# Antibody Fv designs against a bacterial cupin domain

The target is an (S)-ureidoglycine aminohydrolase cupin domain-containing protein from Gammaproteobacteria. The site is a surface of β-strands and adjoining loops, where small and nonpolar residues lie among charged ones.

Target sequence: MSLDVTALVRFEGAATPAEHSTVAAERRVRGSGAQAVWNHYADASGQFFAGVWQGEVGAWRVHYTEHEFCHLLEGRVALHDEAGGSATFAAGDSFVIPAGFSGTWEVLEPARKLYAIFEPKAG

Starting Fv: VH: QVQLVQSGAEVKKPGASVKVSCKASGYTFTAPYTNWMRQAPGQGLEWMGWIRTDDGKTTYADKFQGRVTFTLDTSISTAYMELSRLRSDDTAVYYCARNVHDELGYSFYWGQGTLVTVSS VL: DVVMTQSPLSLPVTLGQPASISCRSSQSPSKSGVSLNVHWYLQKPGQSPQLLIYLTDVRYSGVPDRFSGSGSGTDFTLKISRVEAEDVGVYYCMQVLKKRLTFGQGTKLEIK

Folding the sequences together gives this model.
């Protein structure tokens, strides 16, 4: 059976409620860790997610078990690896955080991003 | 209000060793690394390596491998740098530095520097 | 190992005039085009180094807006729009890779 166009998910105008959270205190490096997520789509297998993320100025440790495509809509962020290297992304930039990355996510200016996430199932 | 206070200036002969101390105060930060740098007269900053204060793991810059040793006395919040087989070109001001946030890697608290003079 | 090459090494500047310092990293960008950040420090006479610019172009707290940083890939620049007497000292770029710190040779800025 083929899905029809009513199965398509449009982010703009969606009724998805914001899920507000703060990063756990032991992971915070700087700032409150305040963030919000509008997870507009999750597939039935629980492996694919897509939506919008928003974060306040700060920095916190991250470890990715998932692959994440990011497109920044607003703000500036830096990703720091565990060895002190860093790269900065600004509004309009696209990048992927591959599964296995560990480091620190730093929000330099309040940021919003589109994301798509693939979480591999454990083998 | 983190402060790093280093030991005083030293005069050494070639072939000797020097041990510079770096005492930290103003505790409550998560920065476990102490970096060591030096600066020869009229020259730029040169990184010598670091020691991890939580487990004592060290990394030395290749130039100093085999001649430098970093150690800790955590009971008095003090890191040490020992440089052996001194040569005249080891004359420099030696600095310790700790990251403000170890995870971010760009901001440091610096010691005041210790002049080590190596002359015959 | 990374080598950071600064130019010029000596920079005499007339008070009130602009200044520009370049820094080149021997570390190529990643295959995906990601550039590692560079940080800038000022060592004023008789003092320890202090942070001016981090993450290539972000001014540290309290640094005047006449200082700016830019660059990507292997080429980075520090600019001072109007040099003041308090800006005298040695300027260093620095890059961290694999937990190793590499400083440029330094640029000595003097008022002529």
């Amino acid at each position: 059976m083929s899905l029809d166009v009513t199965a398509l998910v449009r982010f703009e105008g969606a009724a998805t409620p914001a899920e507000h959270s703060t990063v756990a205190a032991e992971r915070r490096v700087r700032g409150s860790g305040a963030q919000a997520v509008w997870n507009h789509y999750a597939d039935a297998s629980g492996q694919f997610f897509a939506g919008v993320w928003q974060g306040e100025v700060g920095a916190w440790r991250v470890h990715y078990t998932e692959h994440e495509f990011c497109h920044l809509l607003e703000g500036r962020v830096a990703l720091h690896d565990e060895a002190g290297g860093s790269a900065t992304f600004a509004a309009g930039d696209s990048f992927v955080i591959p599964a296995g990355f560990s480091g620190t996510w730093e929000v330099l200016e309040p940021a919003r991003k589109l994301y798509a996430i693939f979480e591999p199932k454990a083998g | 209000q983190v402060q790093l206070v280093q030991s005083g200036a030293e005069v050494k002969k070639p072939g000797a060793s020097v041990k510079v101390s770096c005492k930290a105060s103003g505790y409550t930060f998560t920065a476990p690394y102490t970096n060591w740098m030096r600066q020869a007269p009229g020259q730029g900053l040169e990184w010598m390596g670091w020691i991890r204060t939580d487990d004592g793991k060290t990394t030395y810059a290749d130039k100093f491998q085999g001649r430098v040793t970093f150690t800790l006395d955590t009971s008095i919040s003090t890191a040490y740098m020992e440089l052996s087989r001194l040569r005249s070109d080891d004359t420099a001001v030696y600095y310790c530095a700790r990251n403000v946030h170890d995870e971010l890697g760009y901001s440091f608290y610096w010691g005041q520097g210790t002049l080590v003079t190596v002359s015959s | 190992d990374v080598v950071m090459t600064q130019s010029p090494l000596s920079l005499p500047v007339t008070l009130g005039q602009p200044a520009s310092i370049s820094c080149r990293s021997s570390q190529s960008p990643s295959k995906s085009g990601v550039s590692l950040n560079v940080h800038w420090y000022l060592q004023k006479p008789g003092q320890s180094p202090q942070l001016l610019i981090y993450l290539t172009d972000v001014r540290y707290s309290g640094v005047p807006d006449r200082f700016s940083g830019s660059g990507s890939g292997t080429d980075f620049t520090l600019k001072i729009s109007r040099v003041e007497a308090e800006d005298v000292g040695v300027y260093y770029c620095m890059q961290v890779l694999k937990k190793r710190l590499t400083f440029g040779q330094g640029t000595k800025l003097e008022i002529k």

All structures and effects on binding described here are inferred by computation, and none has been observed experimentally. Antibody residues are marked HC (heavy chain) or LC (light chain) and numbered sequentially along each chain; residues without a chain label belong to the target. Each design is made from, and compared with, the best one so far, called the parent.

## 1. HC L104R

With HC L104R in CDR-H3, the modelled interaction gets stronger. The leucine rests against target V29 and H80, whereas the arginine finds no lasting partner. The Fv shifts, bringing HC P32 and HC Y33 against E82 and letting HC R52 form a salt bridge with it, while LC N37 loses its packing and backbone pairing with S86. The gain probably comes from this repositioning. This design becomes the parent.

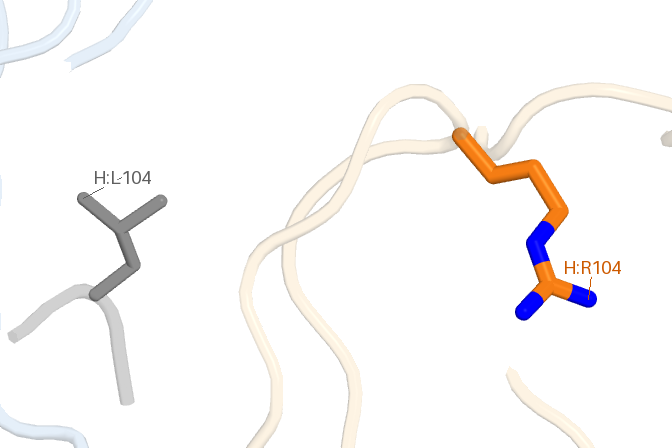
HC L104R, with the old binder laid onto the new pose, the old side chain gray and the new one orange; target residues, blue in close-ups, are too distant to appear here. The close-ups each come from a single predicted structure, whose polar contacts are dashed; a bond that most other predictions lack is treated as absent in the text.

## 2. LC L55F/D57M

LC L55F/D57M, both in CDR-L2, is predicted to be severely damaging. In the parent, LC L55 lies against target A78, H80 and L108, and LC D57 forms a salt bridge with R76. The variant cannot be placed reliably on the target. Crowding by the phenyl ring and loss of the charge pair are both plausible causes, and this design cannot separate them. The parent stays.

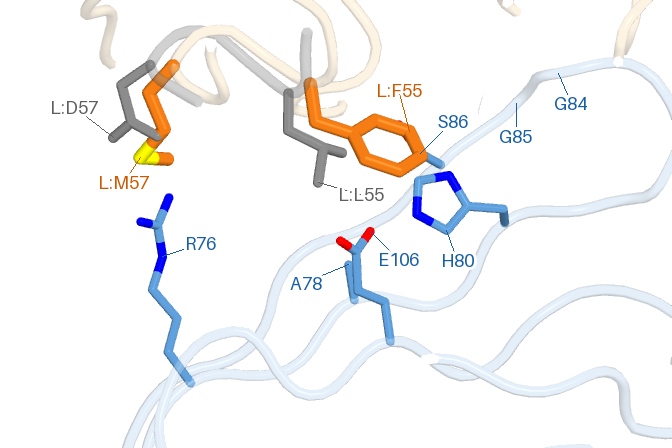
LC L55F/D57M laid onto the parent's pose, near target R76, A78, H80 and E106.

## 3. HC A31G and LC N37P

Combining HC A31G in CDR-H1 with LC N37P in CDR-L1 is predicted to be advantageous. HC A31 has no steady contact, and glycine only grazes target E82. At LC 37, hydrogen bonds to S86 and T88 give way to proline packing against S86. LC L55 also reaches T88, while HC R52 loses its salt bridge. Proline may stiffen its loop against the strand, but either change could supply the gain. Both carry forward.

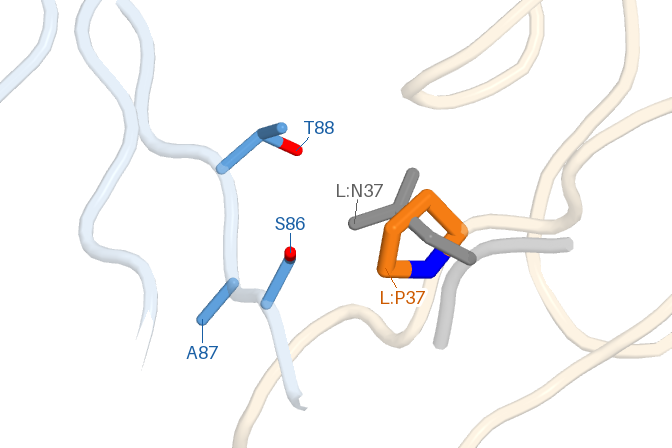
LC N37P beside target S86, A87 and T88.

## 4. HC Y106P

The modelled interaction gets stronger with HC Y106P in CDR-H3. The parent's tyrosine touches target H80 and G84 and hydrogen-bonds to the G84 backbone; proline keeps only H80. The LC L55 backbone gains a hydrogen bond to R76 as that residue leaves T88 and L108, and HC N99 loses its bond to the E82 backbone. A more compact residue may let the Fv settle better over H80. This is the new parent.

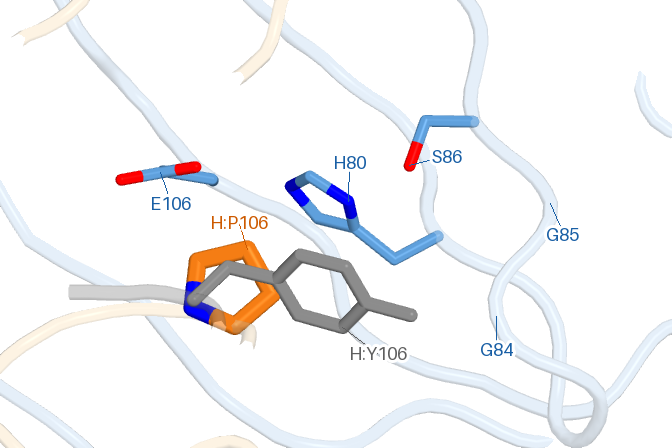
HC Y106P with target H80, G84, G85, S86 and E106.

## 5. HC G31R and LC D57I

HC G31R in CDR-H1 together with LC D57I in CDR-L2 makes the modelled interaction much weaker. Arginine gains packing and a salt bridge at target E82, but HC P32 loses its contact there. Isoleucine cannot replace the aspartate's salt bridge to R76, and the LC L55 backbone bond to R76 also goes. Alongside design 2, this suggests that LC D57 matters, although it is never changed alone. Neither change is kept.

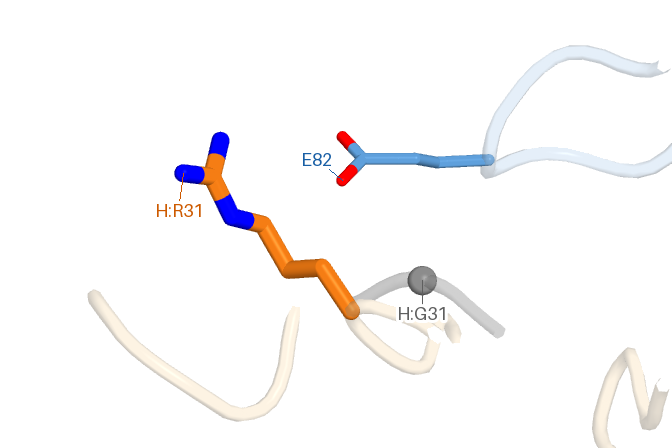
HC G31R beside target E82.

## 6. HC Y33F and LC V58I

Pairing HC Y33F in CDR-H1 with LC V58I in CDR-L2 is predicted to be damaging. Both positions keep their partners: target E82 and A83 for HC 33, and L108 for LC 58. However, framework residue LC Y54 stops packing against H80 and E106, and LC L55 trades its R76 bond for T88 and L108. Removing a hydroxyl or adding a methyl group seems enough to disturb packing elsewhere. The parent is retained.

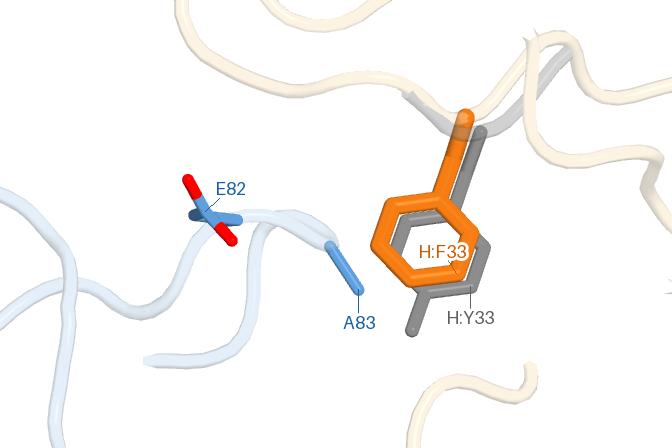
HC Y33F with target E82 and A83.

## 7. HC F108E

With HC F108E in CDR-H3, the modelled interaction gets far weaker. The phenylalanine lies against target G84, where the absence of a side chain exposes backbone for a ring to cover. The glutamate variant has no dependable pose, so its contacts are unknown. A partly buried charge or lost support for the loop could be responsible. The change is dropped.

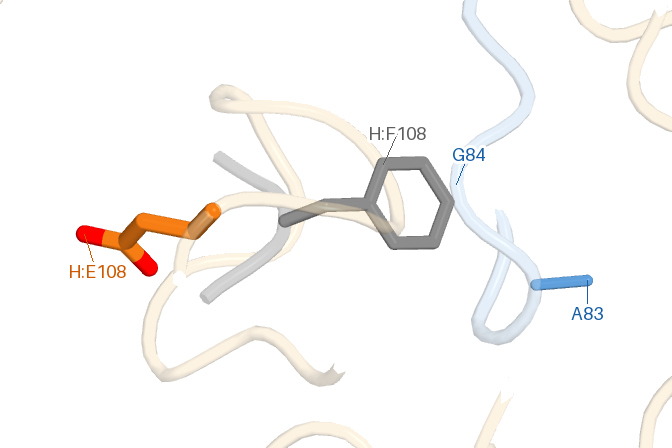
HC F108E near target A83 and G84.

## 8. HC Y33K/D102E

HC Y33K/D102E, spanning CDR-H1 and CDR-H3, is predicted to be strongly damaging. Lysine keeps the tyrosine's contacts with target E82 and A83 and adds a hydrogen bond to the E82 backbone, while either acid at HC 102 merely brushes V29. Packing is lost between HC P32 and E82, HC F108 and G84, and LC Y54 and H80. These losses may outweigh the new bond, and the parent stands.

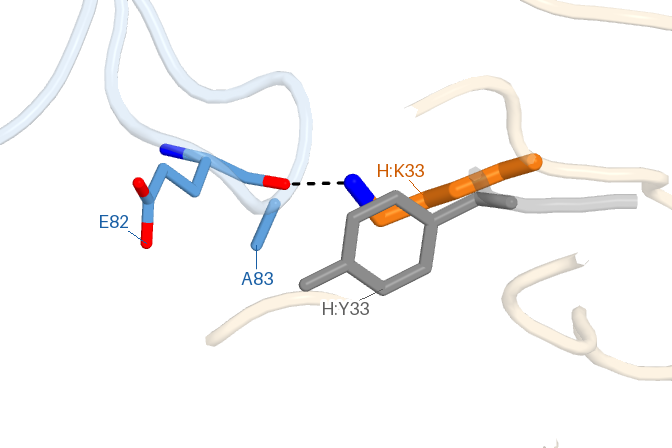
HC Y33K near target E82 and A83, with the old binder laid onto the new pose.

## 9. HC H101Y and LC L55K

HC H101Y in CDR-H3 plus LC L55K in CDR-L2 leaves the modelled interaction much weaker. The histidine fits among target V29, H80 and T104, and the leucine covers A78 and H80. No trustworthy pose emerges for the variant. Tyrosine may be too large for the histidine's space, or lysine may be unwelcome near the positive R76. Both are discarded.

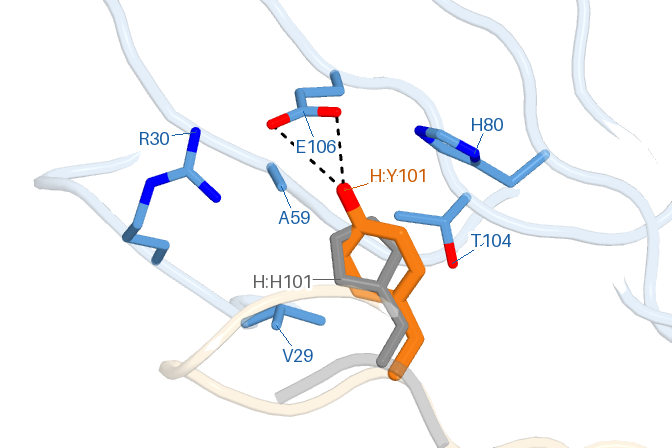
HC H101Y among target V29, R30, H80 and T104.

## 10. LC P37H

LC P37H in CDR-L1 is predicted to be damaging. The proline's contact with target S86 is replaced by histidine packing and hydrogen bonding at T88. LC L55 moves onto S86 and T88, losing A78 and its R76 bond. Since this change is made alone, it supports a preference for proline over histidine, perhaps for its compact, rigid ring. Proline stays.

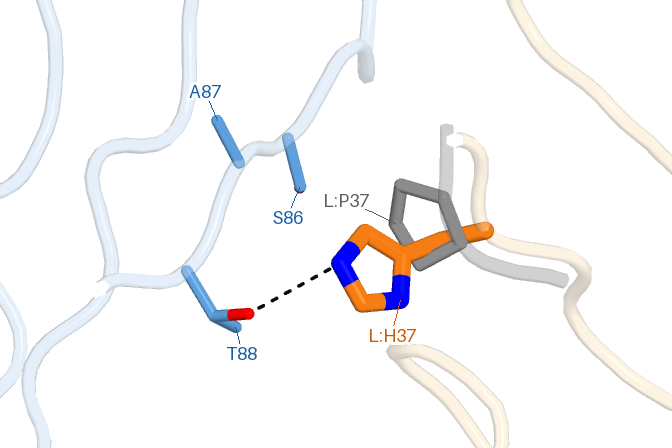
LC P37H beside target S86, A87 and T88.

## 11. HC N99R/H101L

HC N99R/H101L in CDR-H3 makes the modelled interaction far weaker. Arginine touches target G84, as asparagine does. Leucine keeps V29 and T104 but loses the histidine's contact with H80, while LC L55 gives up its R76 bond and gains L108. The cost could lie in the missing H80 contact, in accommodating a long cation, or in both. The parent is unchanged.

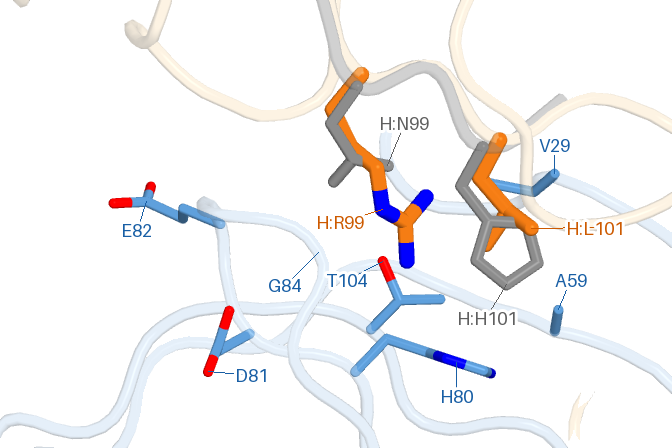
HC N99R/H101L with target V29, H80, G84 and T104.

## 12. HC N99L

HC N99L in CDR-H3 is predicted to be tolerated, with about the same result as the parent. Leucine preserves the contact with target G84, so the amide appears dispensable. HC P106 leaves H80, and LC L55 exchanges its R76 bond for packing against T88 and L108. Losing that bond is therefore unlikely to explain the earlier setbacks by itself. The change is not adopted.

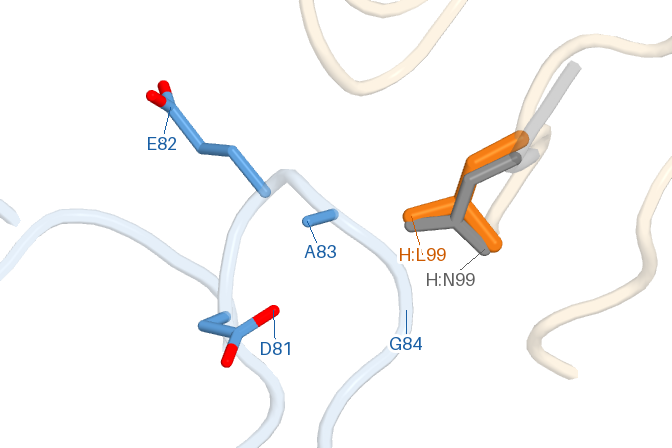
HC N99L beside target D81, E82, A83 and G84.

## 13. LC L55I/V96L

The modelled interaction stays about level with LC L55I/V96L, in CDR-L2 and CDR-L3. Isoleucine meets target T88 and L108 in place of R76, A78 and H80, and leucine at LC 96 covers G84 and G85 as valine does. HC P106 and HC F108 lose their contacts with H80 and G84, respectively. The strands seem to accept alternative arrangements of aliphatic side chains. The parent remains.

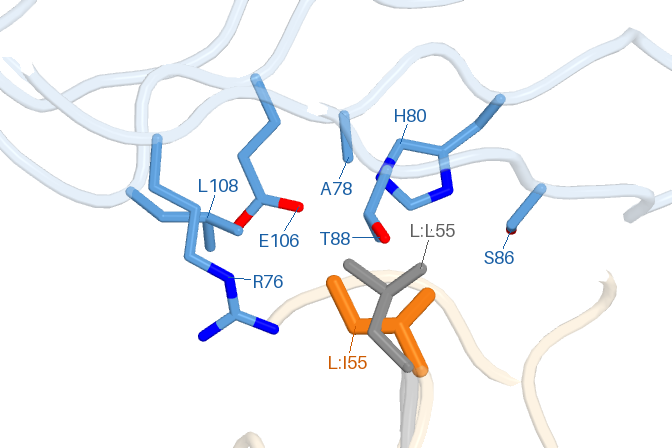
LC L55I with target R76, A78, H80, T88 and L108.

## 14. HC P106Q

HC P106Q in CDR-H3 is predicted to be tolerated, without a clear gain. Glutamine rests against target H80 as proline does, and LC L55 again swaps its R76 bond for T88 and L108. Proline's rigidity thus seems unnecessary here, and the gain in design 4 may owe more to removing the bulky tyrosine. The parent keeps proline.

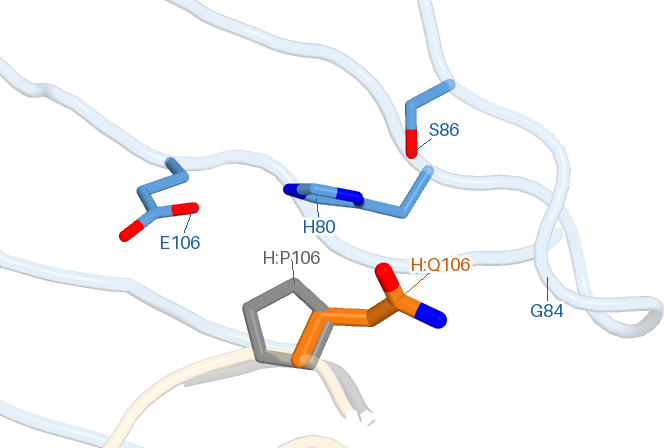
HC P106Q near target H80, G84, S86 and E106.

## 15. HC H101K

With HC H101K in CDR-H3, the modelled interaction gets weaker. Lysine retains target H80 and T104 and adds a hydrogen bond to the D81 backbone, but it loses V29, and LC Y54 comes away from H80. The histidine ring appears to span this patch better than a flexible, charged chain does. Histidine is retained.

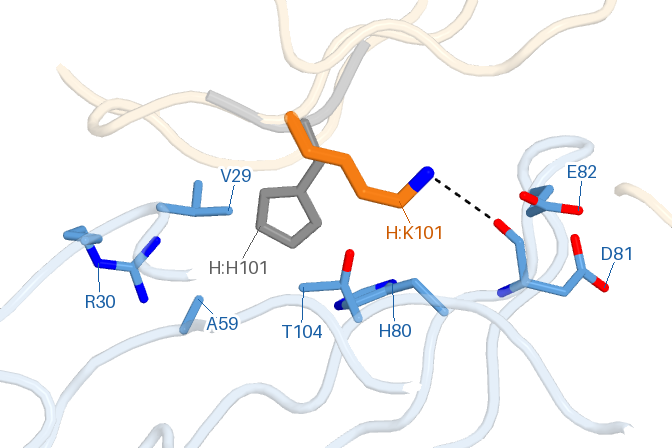
HC H101K among target V29, H80, D81 and T104.

## 16. HC P106R

HC P106R in CDR-H3 is predicted to be damaging. Arginine keeps target H80, reaches G84 and hydrogen-bonds to the D81 backbone, while LC L55 rearranges as in design 14. The contacts alone do not explain the decline. Tyrosine and arginine both do worse here than proline, whereas glutamine matches it, which suggests a size limit. The change is set aside.

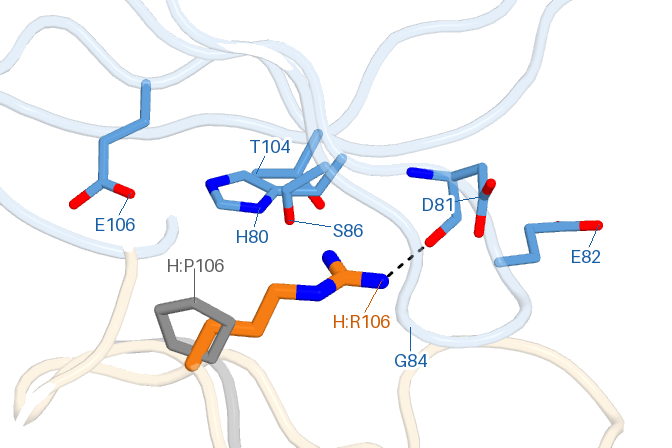
HC P106R with target H80, D81 and G84.

## 17. HC T28D

HC T28D in CDR-H1 leaves the modelled interaction essentially unchanged. Threonine only skims target R61, and aspartate forms a hydrogen bond to it through its backbone. No salt bridge appears despite the opposite charges, and a peripheral bond competing with water may add little. The change is not carried forward.

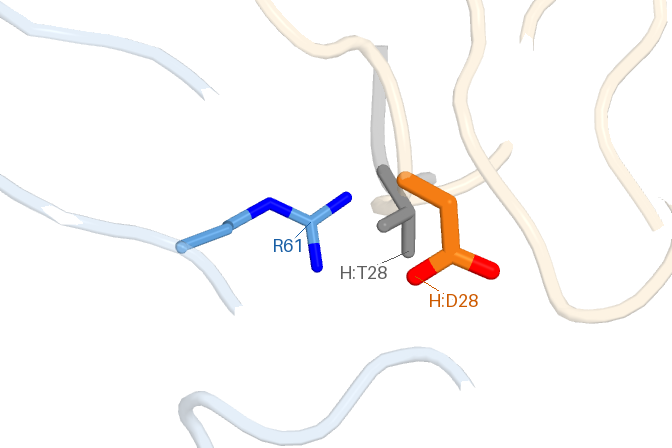
HC T28D beside target R61.

## The resulting Fv

Design 4 is the best overall, carrying HC A31G/L104R/Y106P and LC N37P. Its modelled interaction is much stronger than that of the starting Fv, and its interface is predicted with confidence.

Final Fv: VH: QVQLVQSGAEVKKPGASVKVSCKASGYTFTGPYTNWMRQAPGQGLEWMGWIRTDDGKTTYADKFQGRVTFTLDTSISTAYMELSRLRSDDTAVYYCARNVHDERGPSFYWGQGTLVTVSS VL: DVVMTQSPLSLPVTLGQPASISCRSSQSPSKSGVSLPVHWYLQKPGQSPQLLIYLTDVRYSGVPDRFSGSGSGTDFTLKISRVEAEDVGVYYCMQVLKKRLTFGQGTKLEIK

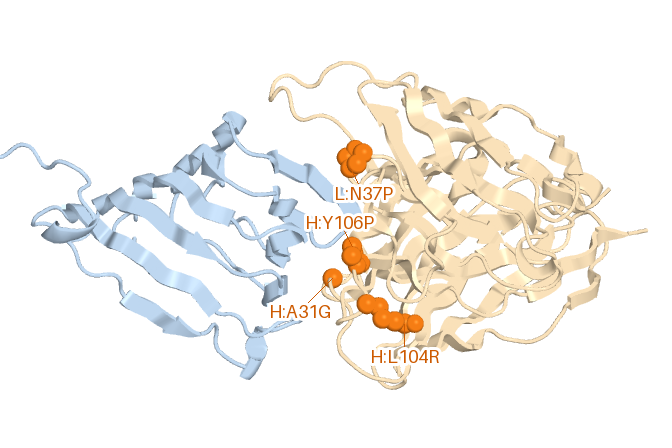
The whole final complex, with the target pale blue, the binder pale orange and side chains that differ from the start as orange spheres.

## What the predictions favor

The predictions favor close packing around target H80 and along the stretch from E82 to S86. Histidine at HC 101 spans V29, H80 and T104, and every design replacing it does worse, though only lysine is tested alone. HC 106 suits proline or glutamine over tyrosine or arginine. Phenylalanine is strongly preferred to glutamate at HC 108, beside G84, and proline to histidine at LC 37, beside S86. Arginine is favored over leucine at HC 104, apparently through a pose that brings HC P32 and HC Y33 onto E82.

In and beside CDR-L2, the favored arrangement has LC Y54 against H80 and E106, an aliphatic residue at LC 55, and aspartate at LC 57 facing R76. The evidence for the last two comes from paired changes, and that for LC Y54 is indirect. HC 28, HC 99 and LC 96 allow some variation.

The predictions argue against removing the acid opposite R76, putting charges into the packed positions around H80 and G84, and trading existing packing for an extra polar bond. Several designs add a hydrogen bond or salt bridge and are still predicted to bind more weakly, so preserving the fit across both chains comes first.